Antibody binding to a fibronectin type-III domain of receptor-type tyrosine-protein phosphatase beta

The starting design was an antibody Fv set against a fibronectin type-III domain of human receptor-type tyrosine-protein phosphatase beta, covering a short loop and the strands beside it. Nothing was measured: all structures and outcomes described here were computed predictions.

Target sequence: AVKNIHISPNGATDSLTVNWTPGGGDVDSYTVSAFRHSQKVDSQTIPKHVFEHTFHRLEAGEQYQIMIASVSGSLKNQINVVGRTVPASVQGV

Starting design: VH: QITLKESGPTLVKPTQTLTLTCTFSGFSRTDQFVSDSWIRQPPGKALEWLALISWDDYKSNNPSLKSRLTVTKDTSKNQVVLTMTNMDPVDTATYYCARMDLLDDKDYWGQGTLVTVSS VL: DIQMTQSPSSLSTSVGDRVTITCRASQGIRKNLAWYQQKPGKAPKLLIYEASNLQSGVASRFSGSGSGTDFTFTISSLQPEDVATYFCQQMYSPPWTFGQGTKLEIK

Predicted structure:
């Protein structure tokens, strides 16, 4: 599984950025996925030399479970972390 | 062997409460990234999603039936339970349970149980 | 609720023909759409998930495409065993609504 996982909206209401370091062993690719309310919202295959991904078009002020899987052939090792987008500005003043 | 089995009454009188149990067998992972649903299908008609309960205890009920539905789970028994109050003949349908594995993108369905609501 | 409108409601065609079924969502659902096959007396069978991904063990003649509101399911060359009713389902926002179904027959 990957190590040193960090996730942050970086001030965004509609995105989350996750980065990591390799866990060990040979890796062909990573799969990164975002889940909300028991629903896979987005999933991407990431090249083995890339250690960061930003999920876009997310809902503001929502909590997401993020999965990062290291893929080698048919083998997978995954870990998940929780991140939250920034809440939207209050409407009307 | 992976199986889902719906159990409960097959005949219910109007106004009674229906309780259906789905029993899961053969799953190696039950505590992360699975979502369990109840779906019904009246004879000859379209599928209607009723409710879900997920691994992280998120629940959602079909709003058209929300006050009538309760979904719960008992992880020690590998079961999910649907309770539906105030049954009516229009609720006659085959009731399915299903599990969606969101890591592997696989679904699993029970065989269904026909519930007839009749005097 | 997100309404799913399937077209056509029924289709009669010949073995070997290309079959196209469409599904339209009442609002954007990204790619969170599944296609199911259901034979009489049986539970639905998942064929396509996330609009275009073929479920393992499903024949390669089945395919799906689309995103947002407009989705297409295709059988490239109809086989006798493909006689069934086909449903789409959105899984973007509960309730996870189904289309009304398309009954596929061989003439």
């Amino acid at each position: 599984a990957v190590k040193n996982i960090h996730i942050s909206p970086n001030g965004a209401t509609d995105s989350l950025t996750v980065n990591w370091t390799p866990g060990g062993g040979d890796v062909d690719s990573y799969t990164v996925s975002a889940f909300r309310h028991s629903q896979k919202v987005d999933s991407q295959t990431i090249p083995k030399h890339v250690f960061e991904h930003t999920f876009h078009r997310l809902e503001a002020g929502e909590q997401y479970q993020i999965m990062i899987a290291s893929v080698s052939g048919s083998l997978k090792n995954q870990i998940n972390v929780v991140g939250r987008t920034v809440p939207a500005s209050v409407q009307g003043v | 062997q992976i199986t889902l089995k719906e159990s409960g009454p097959t005949l219910v009188k109007p106004t009674q409460t229906l309780t259906l149990t789905c029993t899961f067998s053969g799953f190696s992972r039950t505590d992360q990234f699975v979502s369990d649903s109840w779906i019904r299908q009246p004879p000859g008609k379209a599928l209607e999603w009723l409710a879900l309960i997920s691994w992280d205890d998120y629940k959602s009920n079909n709003p058209s039936l929300k006050s009538r539905l309760t979904v719960t789970k008992d992880t020690s028994k590998n079961q999910v339970v649907l309770t539906m109050t105030n049954m009516d003949p229009v609720d006659t349908a085959t009731y399915y349970c299903a599990r969606m594995d969101l890591l592997d993108d696989k679904d699993y369905w029970g065989q269904g149980t026909l519930v007839t609501v009749s005097s | 609720d997100i309404q799913m409108t399937q077209s056509p409601s029924s289709l009669s065609t010949s073995v070997g023909d290309r079959v196209t079924i469409t599904c339209r969502a009442s609002q954007g659902i990204r790619k969170n759409l599944a296609w199911y096959q259901q034979k009489p007396g049986k539970a639905p069978k998942l064929l396509i998930y996330e609009a275009s991904n073929l479920q393992s063990g499903v024949a390669s003649r089945f395919s799906g495409s689309g995103s947002g509101t407009d989705f297409t399911f295709t059988i490239s060359s109809l086989q006798p065993e493909d006689v069934a009713t086909y449903f789409c389902q959105q899984m973007y926002s509960p309730p996870w609504t189904f289309g009304q179904g398309t009954k596929l027959e061989i003439k």

Binder residues carry H: for the heavy chain or L: for the light chain, and unprefixed residues, such as histidine H37, belong to the target. Numbering is sequential along each chain and follows no antibody scheme.

At the start, CDR-H2 met the target loop. H:Y58 lay against H37, H:S54 hydrogen-bonded to S38, and H:W55 touched S38 and Q65. On the strands, H:F33 covered F35 and N80, H:L103 rested on M67, and H:L102 touched F35 while its backbone bonded to K40. Both H:D105 and L:E50 formed salt bridges with K40. L:R30 paired with D42 and bonded to the R57 backbone, L:Y92 hydrogen-bonded to E59, and L:W96 leaned on Q39.

Carrying H:L103V in trial 1, the binder had a predicted interaction that roughly matched that of the starting design, which remained the running best. The shorter CDR-H3 side chain still reached M67, suggesting that a small hydrophobic group was enough there. H:W55 picked up F35, while the salt bridges from L:R30 and L:E50 and the bond from L:Y92 to E59 disappeared at little apparent net cost.

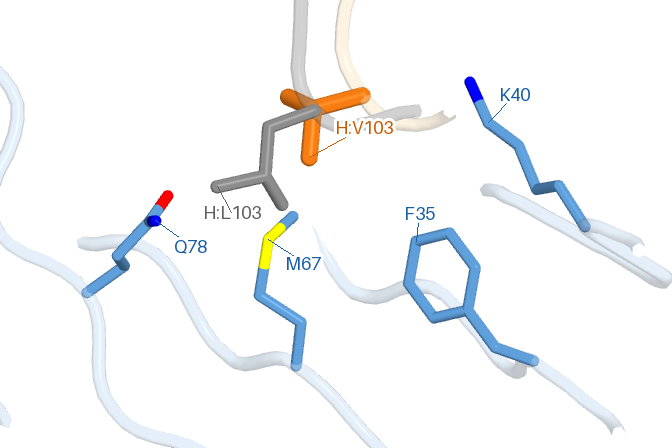
H:L103V near F35, K40, M67 and Q78, with the old side chain gray, the new one orange and target residues blue. Each close-up shows one of several predicted models, with close polar atoms joined by dashes; the text goes by what most predictions agree on, which may be fewer bonds.

Trial 2 tested H:Y58H with L:Y92G, and the predicted verdict was a loss. The tyrosines had contacted H37 and E59, and glycine had no side chain to offer the latter. The variant could not be placed reliably, so its contacts were unknown and neither mutation could be blamed alone.

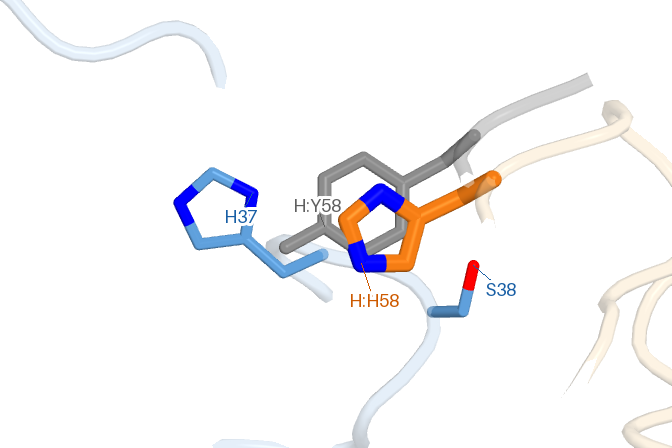
H:Y58H beside H37 and S38.

In trial 3, H:S54E with L:Y92T was computed to be unfavorable. The original residues had hydrogen-bonded to S38 and E59. Glutamate may have been too long for the space beside the loop, and threonine too short to reach E59, but no dependable pose emerged to check either idea.

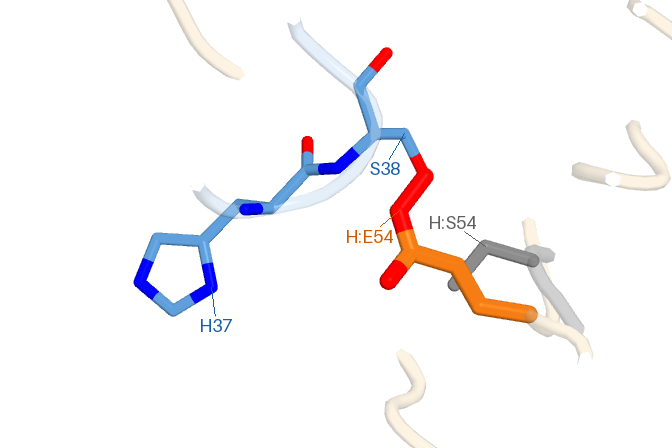
H:S54E beside H37 and S38.

With H:L103F, H:D105S, L:N32R and L:E50K in trial 4, predicted binding suffered badly. The set enlarged the residue on M67, removed both acidic partners of K40 and put positive charges near that lysine. Charge repulsion was a plausible cause, although the binding geometry was uncertain and the mutations could not be separated.

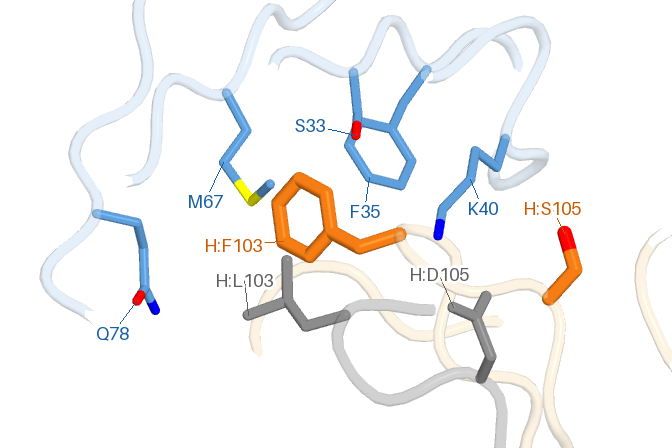
H:L103F and H:D105S laid onto the earlier design's pose, near F35, K40, M67 and Q78.

The trial 5 variant, with H:L103V, L:N32F, L:Y92G and L:P94E, was predicted to associate more readily than the running best. H:V103 kept M67, added Q78 and bonded through its backbone to K76. In CDR-L1, L:F32 lay against K40 and V41, which the asparagine had only grazed. In CDR-L3, L:E94 reached Q39 where proline had made no steady contact, while L:G92 gave up E59 and merely brushed Q39. The added packing may have outweighed that loss and the broken links from H:S54 to S38 and L:R30 to D42. Since H:L103V alone had been neutral, the light-chain changes probably contributed. All four mutations were carried forward.

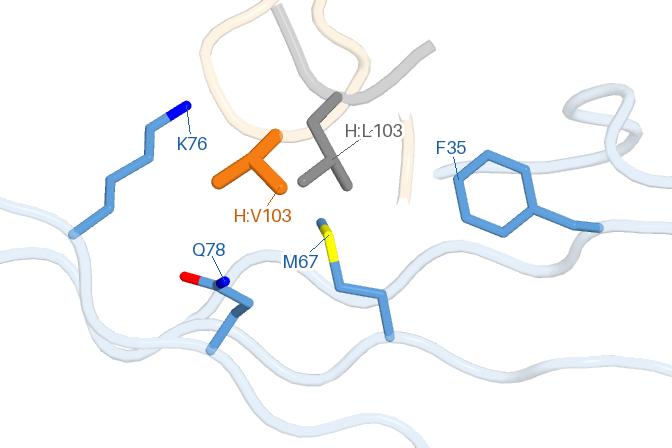
H:L103V among F35, M67, K76 and Q78.

In trial 6, the H:S35V variant looked like a better binder than the running best in the prediction. Serine at this CDR-H1 position had made no lasting contact, whereas valine pressed against S38. Its branched, nonpolar side chain probably filled a small gap and helped seat CDR-H2: H:S54 now bonded to the H37 backbone, and H:W55 touched H37 and bonded to Q65. L:F32 slipped off V41. The mutation joined the running best.

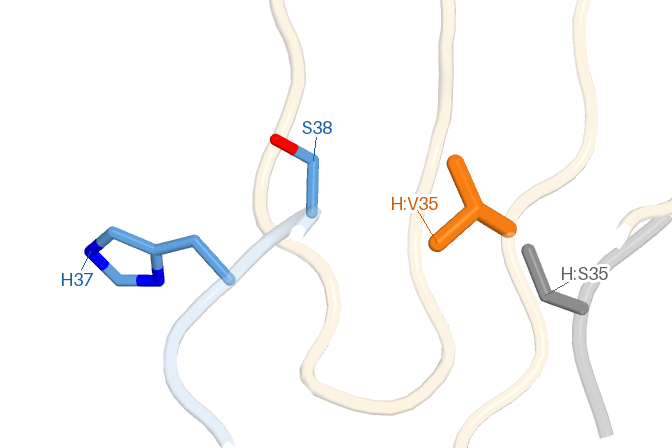
H:S35V next to H37 and S38.

Carrying H:F33W in trial 7, the binder formed a far weaker predicted interaction than the running best. Tryptophan kept this CDR-H1 residue's contacts with F35, Q65 and N80 and added M67. However, H:S54 and H:D56 lost their hydrogen bonds to the H37 backbone, and H:W55 lost its bond to Q65. The larger ring seemed to gain local contact by disturbing the neighboring CDR.

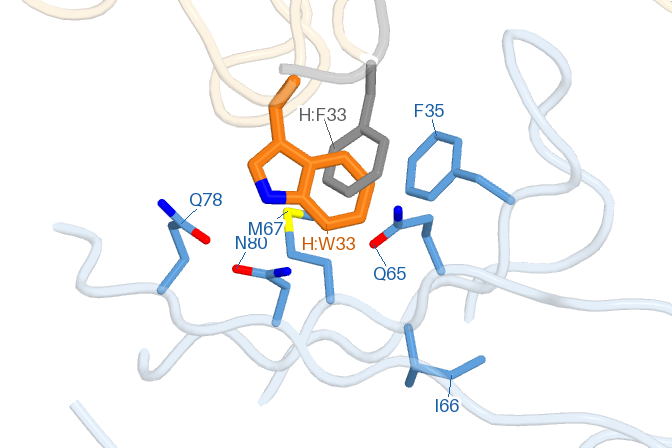
H:F33W among F35, Q65, M67 and N80.

Trial 8 tested H:F33H with the reversion H:V35S, and the computed verdict was a large loss. Histidine still touched F35 and Q65 and now hydrogen-bonded to N80, while serine stayed against S38. H:W55 traded its packing on F35 and H37 for a bond to the H37 backbone, which H:S54 lost. Both replacements were more polar and probably packed less well. Serine had already done worse than valine here, so the histidine's share was unclear.

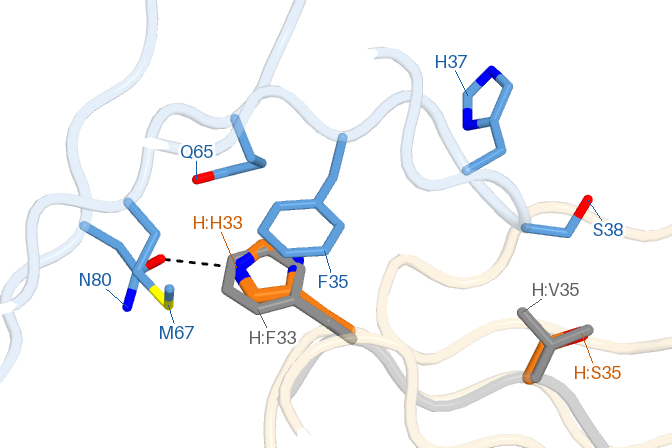
H:F33H and H:V35S with F35, H37, S38, Q65 and N80.

In trial 9, the combination of H:F33H, H:Y58Q, H:L102D and H:D105Y was predicted to be strongly unfavorable. It replaced hydrophobic partners of F35 with polar or charged groups, removed the ring against H37 and gave up the aspartate paired with K40. Burying a carboxylate beside F35 would likely be costly, but without a trustworthy pose this remained an inference.

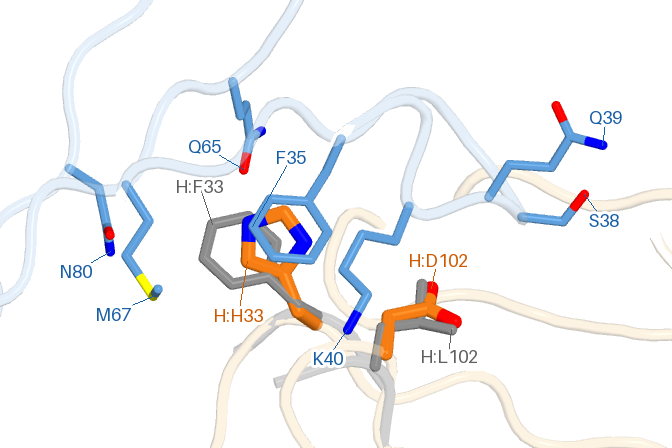
H:F33H and H:L102D laid onto the earlier design's pose, near F35, Q39, K40, Q65 and N80.

With H:D105N in trial 10, predicted binding was essentially unaffected. The salt bridge from CDR-H3 to K40 became a hydrogen bond, suggesting that a neutral amide could serve about as well as the charge. The running best kept its aspartate.

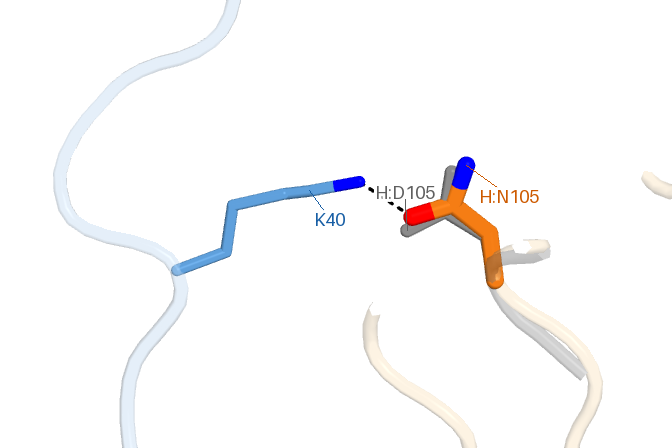
H:D105N beside K40.

The H:D105W variant of trial 11 was expected to associate about as readily as the running best. Tryptophan lost the salt bridge and only skimmed K40, while the H:V103 backbone gained a bond to that lysine and H:W55 let go of Q65. Tolerance of both asparagine and tryptophan implied that this salt bridge was dispensable. The mutation was not adopted.

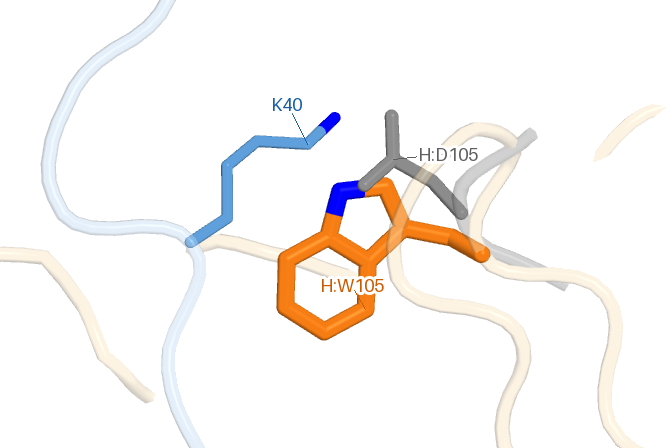
H:D105W beside K40.

In trial 12, the variant with H:V35Y, H:W55F, H:L102W and L:G92L looked, as modelled, like a far worse binder than the running best. H:Y35 kept S38, reached F35 and bonded to the backbones of S38 and Q39. H:W102 touched F35 and K40 but lacked leucine's Q39 contact and backbone bond to K40, and L:L92 still only brushed Q39. H:F55 retained Q65 packing alone, where tryptophan had also spanned F35, R36 and H37. H:D56 lost its bonds to H37, and H:V103 left M67. Added bulk may have pushed the target loop away from CDR-H2, with the smaller H:F55 ring less able to hold it.

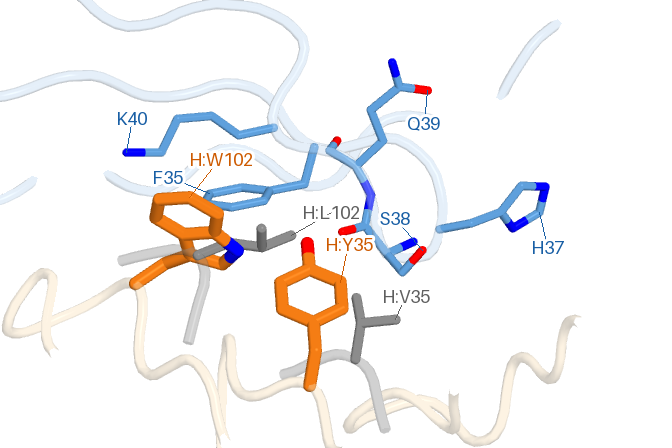
H:L102W and H:V35Y around F35, H37, S38, Q39 and K40.

Carrying H:S54A, H:D56N, H:Y58L and L:R30T in trial 13, the binder had a much weaker computed interaction than the running best. Alanine touched S38 in place of serine's bond to the H37 backbone. Asparagine kept its bond to that backbone but lost the one to the histidine side chain, and leucine still rested on H37. H:W55 also came off H37, and H:V35 and H:L52 came off S38. Threonine removed a positive charge near R57, but any relief was apparently outweighed by the looser hold on the loop.

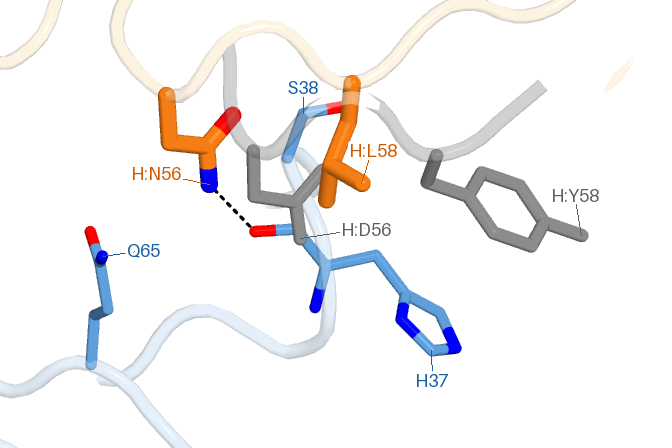
H:D56N and H:Y58L near H37, S38 and Q65.

Trial 14 tested H:F33V with H:L102Y, and the predicted verdict was a loss. Valine reached F35 but no longer Q65 or N80. Tyrosine lay against F35 and K40 and bonded to the S38 backbone, giving up leucine's Q39 contact and backbone bond to K40. H:V103 left M67, although L:E50 regained its salt bridge to K40. Thinner coverage of the strands was a possible explanation.

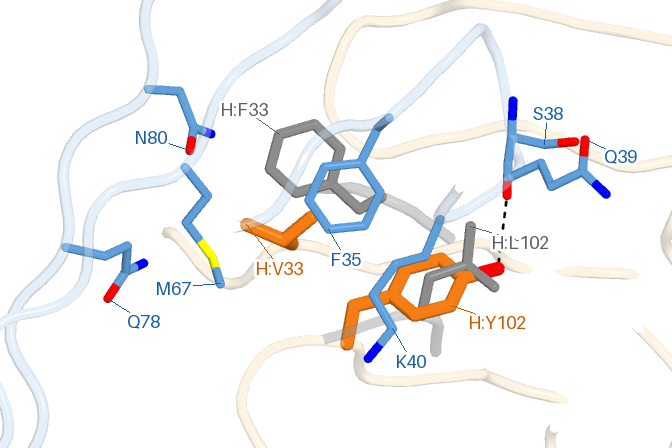
H:L102Y and H:F33V with F35, S38, Q39, K40, M67 and N80.

In trial 15, the set H:S54T, H:Y58L, L:R30S and L:W96Y was computed to be strongly unfavorable. H:S54 and H:Y58 had held H37, L:W96 had covered S38, and L:R30 had sat near R57. Reshaping both sides of the loop's binding site may have spoiled the fit, but the complex was too uncertain to show new contacts.

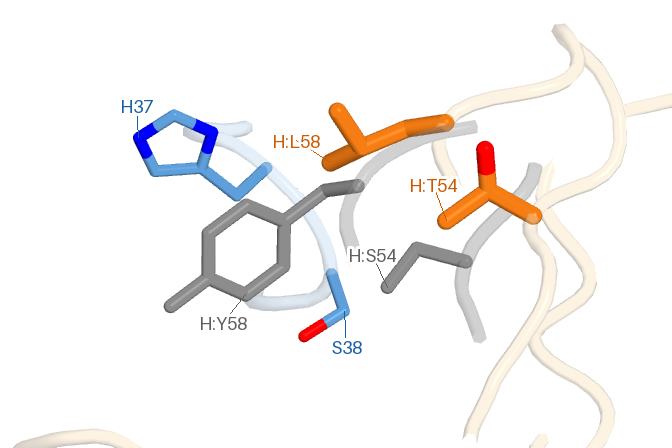
H:S54T and H:Y58L beside H37 and S38.

With H:L102Q alone in trial 16, predicted binding suffered greatly. Glutamine preserved the F35 contact and backbone bond to K40, shifted its packing from Q39 to K40, and added bonds to the S38 and K40 backbones. H:V103, L:R30 and L:K31 also gained hydrogen bonds, but H:W55 and H:D56 lost hold of H37. Polar groups must shed water to make such bonds, and these probably could not repay the loss of a nonpolar partner for F35 and a well-seated CDR-H2.

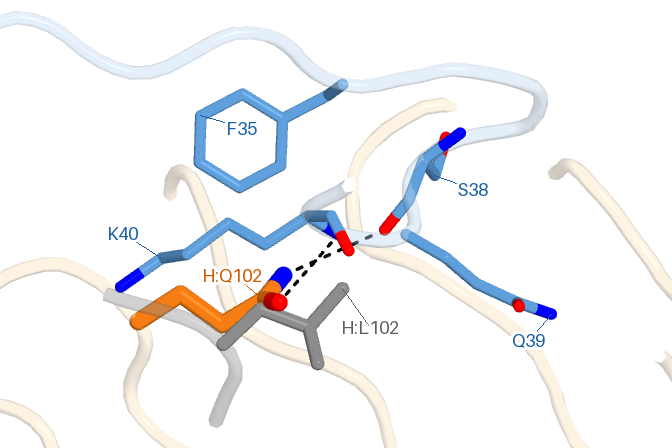
H:L102Q among F35, S38, Q39 and K40.

The trial 17 variant, with H:Y58H and H:M100R, was predicted to associate more readily than the running best. Histidine lay against H37 as tyrosine had, and neither methionine nor arginine at the CDR-H3 position touched the target steadily. The L:G92 backbone gained a bond to Q39, H:S54 exchanged its bond to the H37 backbone for packing on that residue, and H:W55 lost its bond to Q65. These contacts did not clearly explain the gain, and neither mutation was tested alone. Both were carried forward.

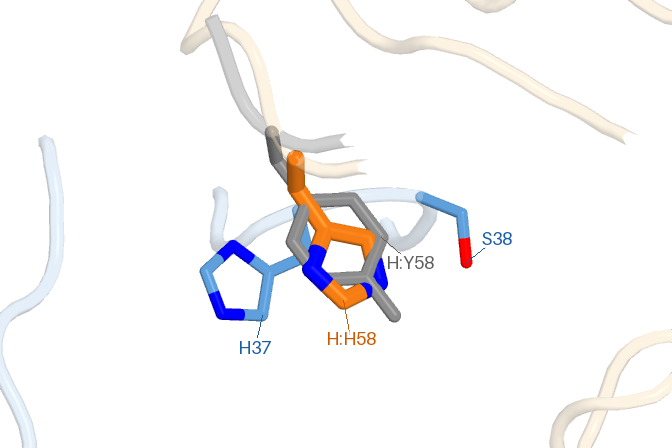
H:Y58H next to H37 and S38.

In trial 18, the variant with H:S54Q and H:W55F looked like a far worse binder than the running best in the prediction. Serine had fitted against H37, and tryptophan had stretched across F35, R36 and H37. A longer side chain could have crowded the loop while the smaller ring covered less of it, though no reliable placement was available to confirm this.

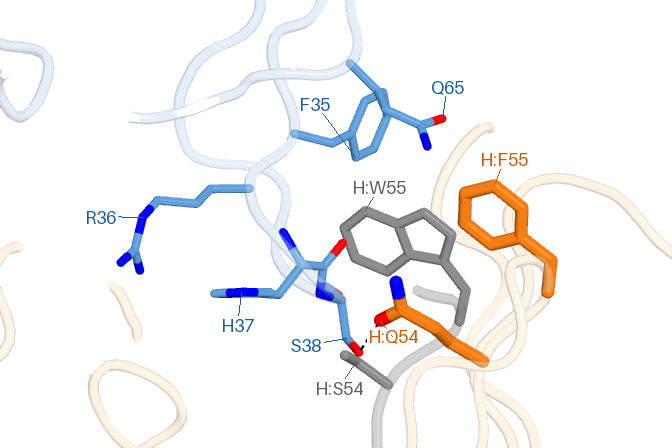
H:S54Q and H:W55F with F35, R36, H37, S38 and Q65.

The best design overall came from trial 17 and carried H:S35V, H:Y58H, H:M100R, H:L103V, L:N32F, L:Y92G and L:P94E. It was predicted to bind far better than the start, with a confidently modelled interface.

Final design: VH: QITLKESGPTLVKPTQTLTLTCTFSGFSRTDQFVVDSWIRQPPGKALEWLALISWDDHKSNNPSLKSRLTVTKDTSKNQVVLTMTNMDPVDTATYYCARRDLVDDKDYWGQGTLVTVSS VL: DIQMTQSPSSLSTSVGDRVTITCRASQGIRKFLAWYQQKPGKAPKLLIYEASNLQSGVASRFSGSGSGTDFTFTISSLQPEDVATYFCQQMGSEPWTFGQGTKLEIK

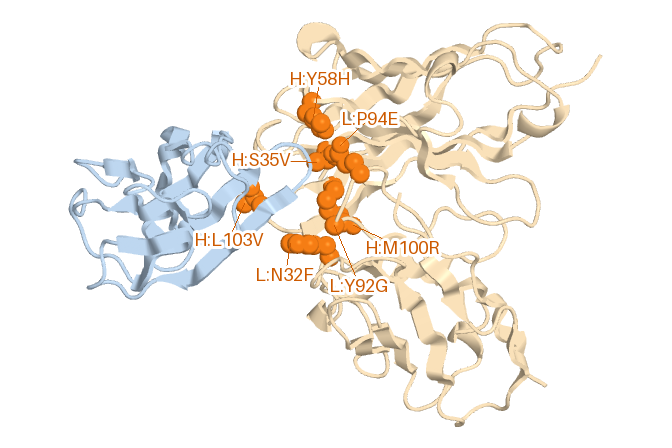
The whole final complex, with the target pale blue, the binder pale orange and side chains that differ from the start as orange spheres.

The predictions favored a closely fitted hydrophobic cover over F35, supplied by H:F33, H:W55, H:L102 and H:V103. Phenylalanine at H:33 and leucine at H:102 did better than every variant that replaced them, with H:F33W and H:L102Q giving the direct evidence. Around H37 and S38, they favored valine over serine at H:35, together with the small H:S54, the broad H:W55 ring, the hydrogen-bonding H:D56 and an aromatic ring at H:58, although those CDR-H2 preferences rested on combined mutations. H:L52, L:E94 and L:W96 completed the enclosure of S38, and the backbones of L:M91 and L:G92 held Q39.

There was more freedom at H:103, where leucine and valine both served, and at H:105, where the salt bridge appeared optional. The predictions argued against oversized or polar replacements around F35, longer side chains at H:54 and, less certainly, added positive charge near K40. Above all, they favored keeping CDR-H2 seated on H37 over gaining extra contacts elsewhere.